Engineer: The target is the cobalamin biosynthesis protein CbiX from Actinomycetota: MRSDAVGSSCVVGHRGGPYRSDVPDTVLLIAHGSRNPAAQTDHERLCGSVGAAAGITVRPAYLELAEPSITDAIDSAVADGAAQVRLVPLFLHTGNHVARDIPEIVEAARRAHPEVVIILDEHVGADPALVDLIAARI

The starting minibinder is: QSDEYYEKIFNEKGEIAEIELYYKDKLIGTIYKKDKNGNKIDAARVEKKMRAYREHIERLKRRQ

Analyst: All structures and effects here are computed predictions, with no binding measurements behind them.

Engineer: The first step mutates the binder, I to W at position 28 and R to F at position 59. I28 makes a backbone hydrogen bond to target R110, and R59 sits near the like-charged target R86. What happens?

Analyst: The pair is predicted to be strongly deleterious, so the start remains the baseline. No reliable pose emerges. The aromatic rings may be hard to accommodate, but neither can be blamed alone.

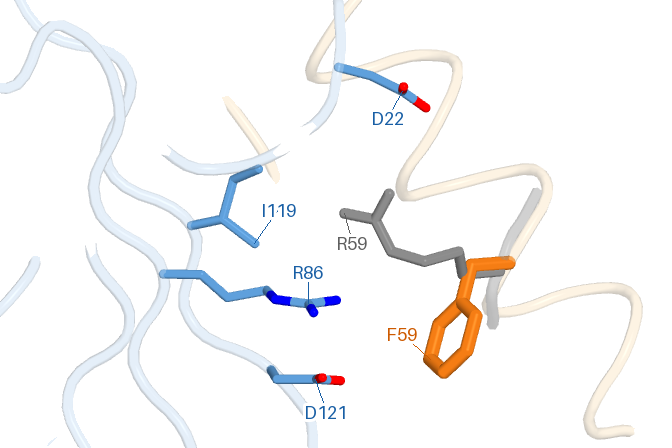
R to F at position 59, overlaid on the earlier pose, with the old side chain gray, the new orange, and target D22, R86, I119 and D121 blue. Dashes in these pictures mark polar contacts in a single prediction; the text goes by what most predictions agree on, which may be fewer bonds.

Engineer: What about T to I at position 30 and E to A at position 55? T30 grazes target R110, while E55 has no lasting contact.

Analyst: The predicted effect is positive, and this becomes the baseline. I30 rests against target R110, perhaps covering the arginine's hydrocarbon stem, and binder I41 gains contact with target E115. A55 has no steady partner, though its share cannot be separated.

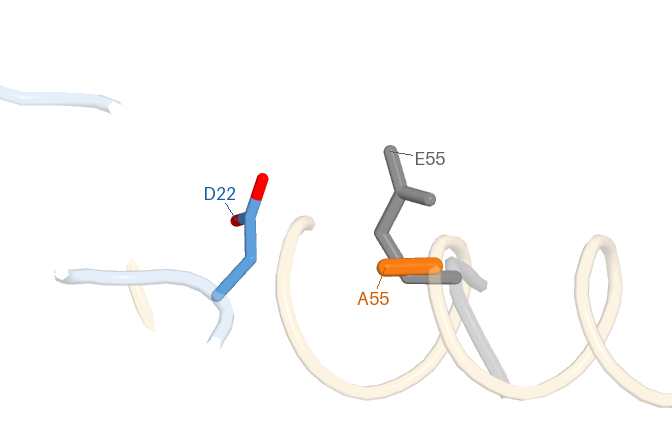
E to A at position 55, with target D22.

Engineer: And K to M at position 49? This helix lysine hydrogen-bonds to the backbone of target P114 and lies against E115 and V117.

Analyst: It is predicted to improve binding greatly and is carried forward. M49 loses the hydrogen bond but still touches target E115 and V117. Methionine probably offers similar flexible packing without the cost of partly burying a charge.

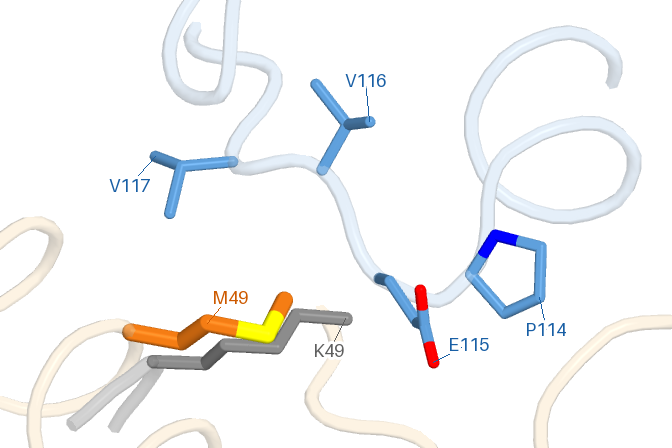
K to M at position 49, with target P114 through V117.

Engineer: Next come R to L at position 45 and M to L at position 49. R45 hydrogen-bonds to the backbone of target E115, and M49 contacts target E115 and V117.

Analyst: This is expected to be a much weaker binder, so the baseline stays. The pose shifts, L45 meets target E115 without a hydrogen bond, and L49 retains only target V117. The lost bond, leucine's shorter branched shape, or both could be responsible.

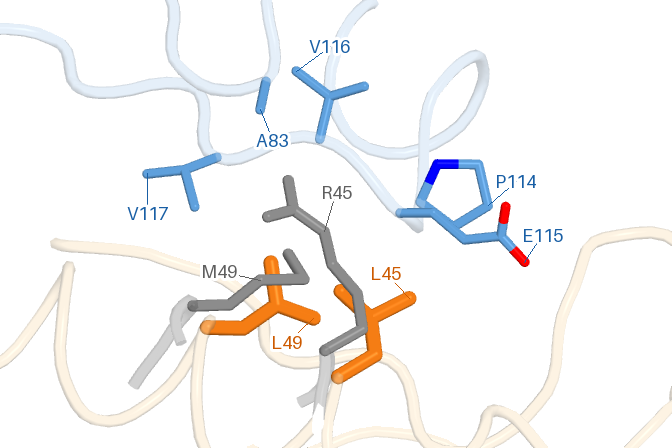
R to L at position 45 and M to L at position 49, with target A83 and P114 through V117.

Engineer: How about R to D at position 51 and A to F at position 55? The old residues just brush target Y19 and D22, respectively.

Analyst: The step is predicted to be neutral and is not kept. The binder moves, but both new residues only skim target Y19, apparently too lightly to matter.

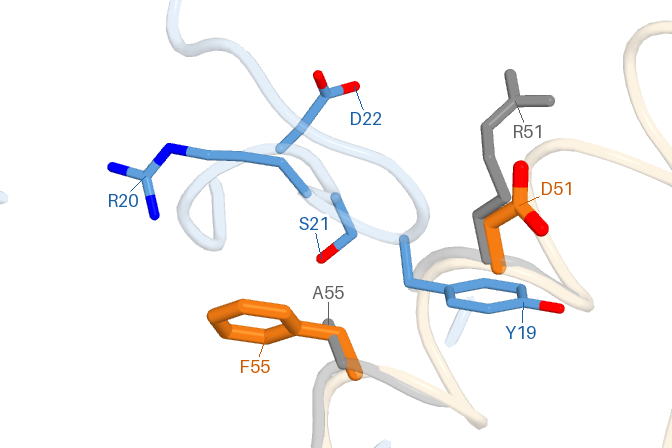
R to D at position 51 and A to F at position 55, with target Y19 through D22.

Engineer: What of M to L at position 49 with R to K at position 63? M49 sits against target E115 and V117. R63 forms salt bridges with target D121, E122 and D127, near R86.

Analyst: The predicted effect is strongly negative, and both are dropped. There is no dependable pose to inspect. Leucine's recurrence casts suspicion on it, but lysine may also bridge several acids less well than arginine's broad guanidinium group.

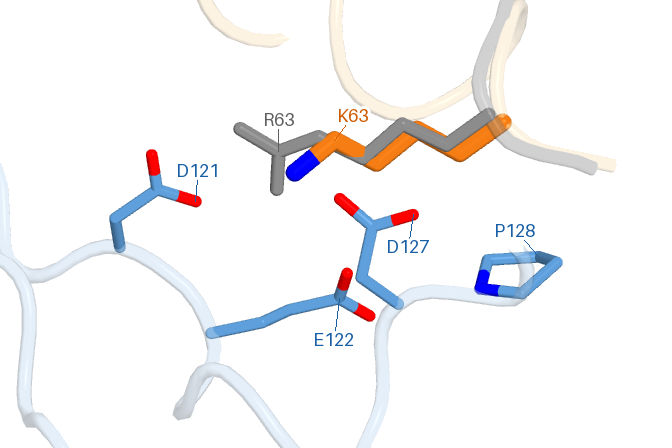
R to K at position 63, overlaid on the earlier pose, with target D121, E122, D127 and P128.

Engineer: Then D to F at position 35 and R to E at position 62? D35 touches the similarly negative target E115, and R62 has no stable partner.

Analyst: They are predicted to impair binding, so the baseline holds. F35 lies against target P114 and E115. Binder E18 gains a salt bridge to target R111, while binder K36 loses target P114. These mixed changes do not clearly explain the decline.

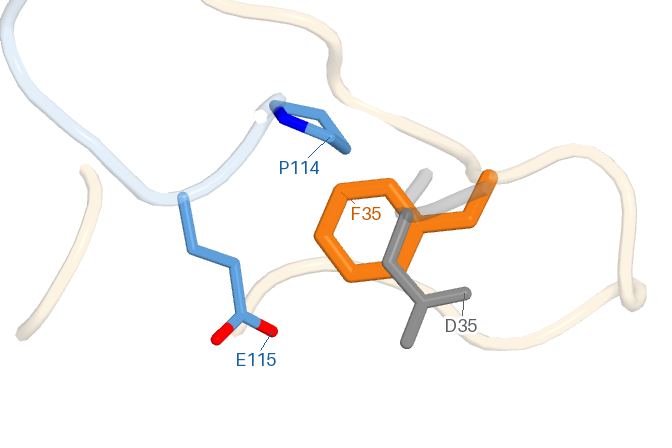
D to F at position 35, with the old binder overlaid on the new pose beside target P114 and E115.

Engineer: And Y to Q at position 53? The tyrosine contacts target V117 and I119 and hydrogen-bonds to the backbone of I118.

Analyst: That mutation is predicted to be highly deleterious and is discarded. The binder has no trustworthy placement, plausibly because polar glutamine cannot replace the ring on this hydrophobic strand.

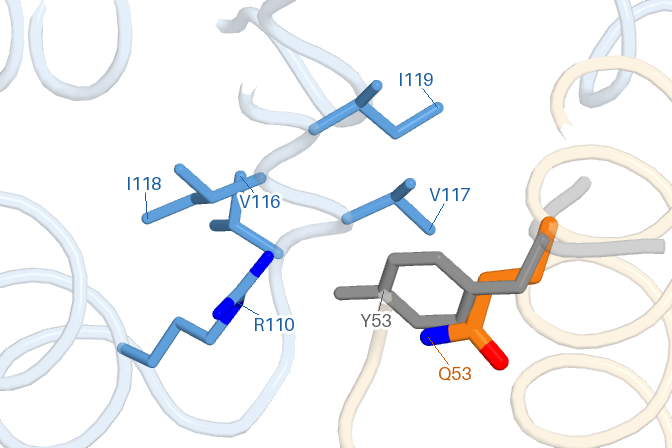
Y to Q at position 53, overlaid on the earlier pose, with target R110 and V116 through I119.

Engineer: What about Y to V at position 53, on that same target strand, plus R to H at position 59, which leans on target R86?

Analyst: Predicted binding is about the same, and the baseline stays. In a shifted pose, V53 keeps only target V117, while H59 meets target G16, G17 and Y19, hydrogen-bonding to the G17 backbone. Binder H56 and K48 gain target Y19 and V23, respectively, as binder Y32 loses target R111 and binder L60 loses target E122. The new contacts may offset the losses.

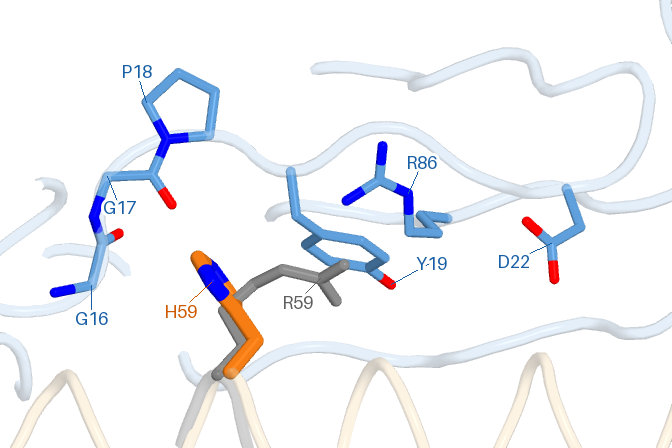
R to H at position 59, with target G16 through Y19, D22 and R86.

Engineer: Next are Y to F at position 32 and K to E at position 48. Y32 rests on target R110, R111 and P114, and K48 grazes target P18 and S21.

Analyst: Together they are predicted to be beneficial and form the new baseline. F32 keeps the ring's contacts, and E48 brushes target Y19. Binder E18 gains a salt bridge with target R111, and binder M49 reaches target V116. Closer seating may explain the gain, though neither mutation is isolated.

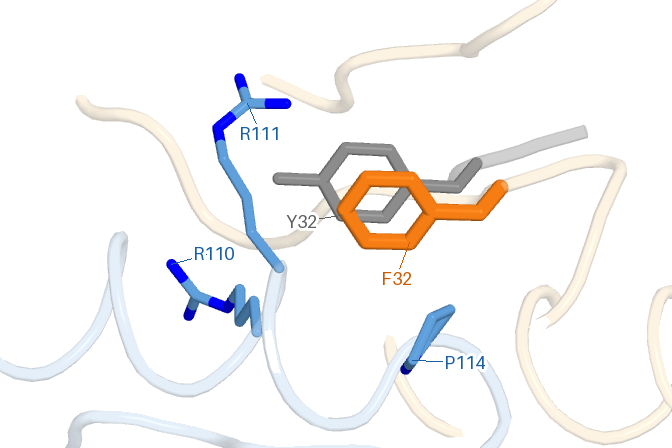
Y to F at position 32, with target R110, R111 and P114.

Engineer: What does F to N at position 32 do, replacing the ring against target R110, R111 and P114?

Analyst: It is expected to give a weaker binder, so F32 stays. N32 touches target P114 and hydrogen-bonds to its backbone but leaves the arginines, and binder M49 loses target V116. The bond seemingly cannot repay the ring's broad packing.

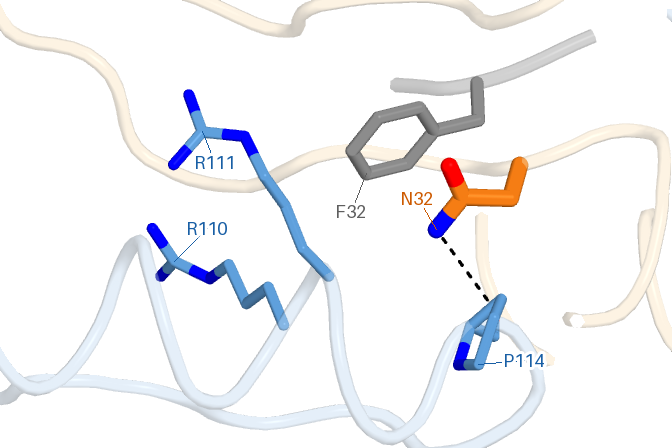
F to N at position 32, with target R110, R111 and P114.

Engineer: And R to A at position 51, which lightly touches target H14 and S21?

Analyst: The predicted effect is neutral, leaving the baseline unchanged. A51 just skims target S21, suggesting the long side chain contributes little.

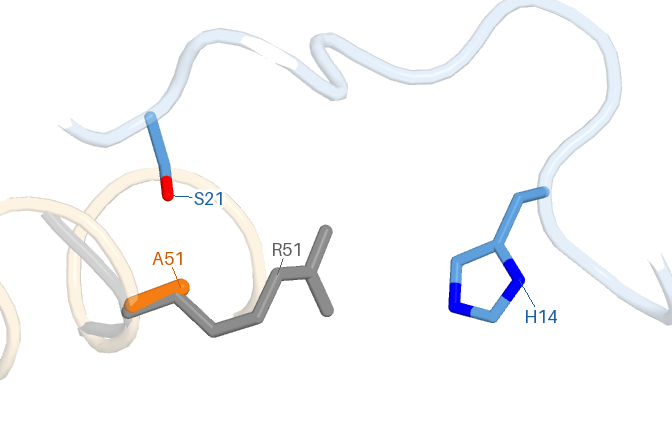
R to A at position 51, with target H14 and S21.

Engineer: How about K to F at position 34, a loop residue in marginal contact with target P114?

Analyst: Binding is predicted to be similar, and the mutation is not kept. F34 remains peripheral to target P114, probably too distant to use its ring. Binder M49 loses target V116 without evident cost.

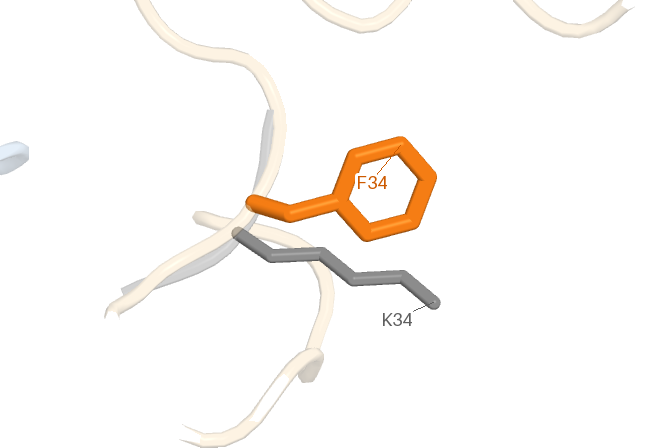
K to F at position 34, with no target residue near enough to draw.

Engineer: And D to G at position 25, in a loop without sustained target contact?

Analyst: It is predicted to be neutral, so the baseline holds. G25 finds no partner either, which likely explains the indifference.

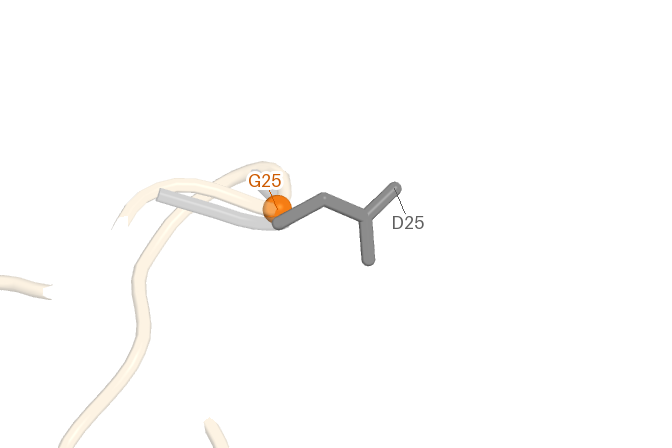
D to G at position 25, with no target residue in drawing range.

Engineer: What about F to N at position 32 with K to N at position 33? F32 covers target R110, R111 and P114, while K33 has no persistent contact.

Analyst: The predicted effect is negative, and neither is retained. N32 touches only target P114, and N33 stays unengaged. Since N32 alone also fares worse, the missing ring is the likely cause.

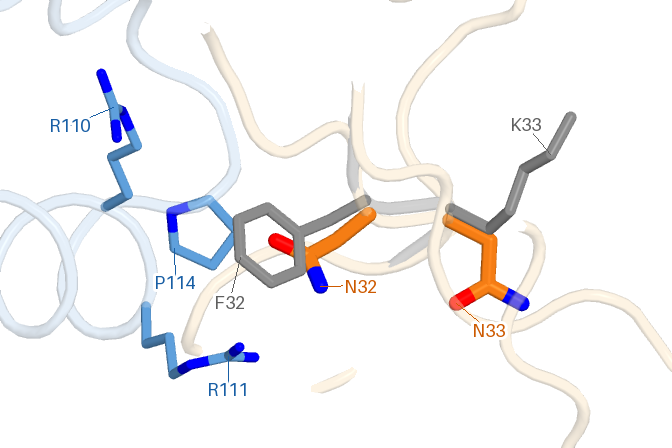
F to N at position 32 and K to N at position 33, with target R110, R111 and P114.

Engineer: And S to P at position 2, which has no regular contact with the target?

Analyst: This step is predicted to be neutral and is not adopted. P2 is equally uninvolved, so this end of the chain presumably matters little.

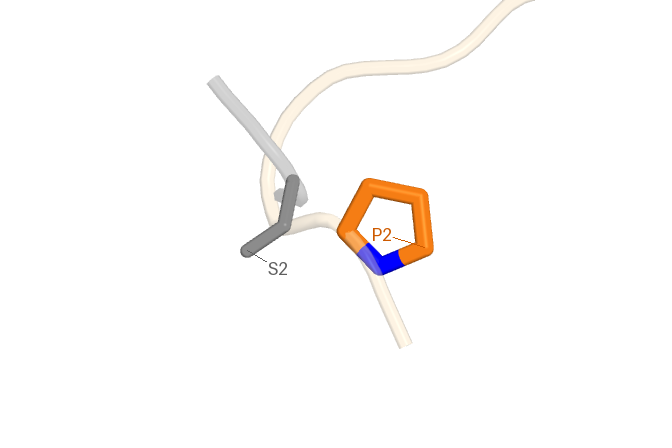
S to P at position 2, with no target residue close enough to show.

Engineer: Which design comes out best?

Analyst: The baseline carrying I30, F32, E48, M49 and A55, which has a confidently modelled interface and is expected to bind far better than the start: QSDEYYEKIFNEKGEIAEIELYYKDKLIGIIFKKDKNGNKIDAARVEEMMRAYRAHIERLKRRQ

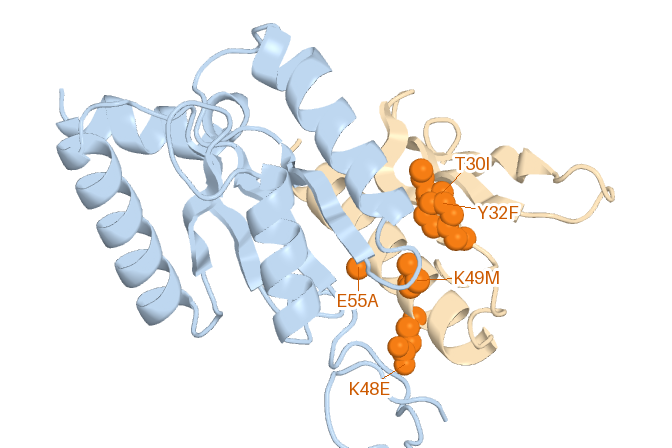
The final complex, with the target pale blue, the binder pale orange and the mutated side chains as orange spheres.

Engineer: So what does this target want from a binder?

Analyst: The predictions favor a helix laid along target E115 through E122. At its center, they prefer flexible, uncharged methionine at binder position 49 and tyrosine at 53, which combines packing with a hydrogen bond to the backbone. Binder A52, H56 and L60 extend the packing. Arginines flank it, with R45 bonding to the backbone of target A83 and E115, and R63 pairing with target D121 and E122.

Against target R110, R111 and P114, they favor a binder strand with a backbone hydrogen bond at 28, a hydrophobic side chain at 30 and an aromatic ring at 32, with acidic E18 nearby.

They argue against lysine at 49, asparagine at 32 and glutamine at 53. Leucine at 49 is suspect too, though it appears only in pairs, and the mutations at peripheral positions 2, 25, 34 and 51 offer no predicted gain.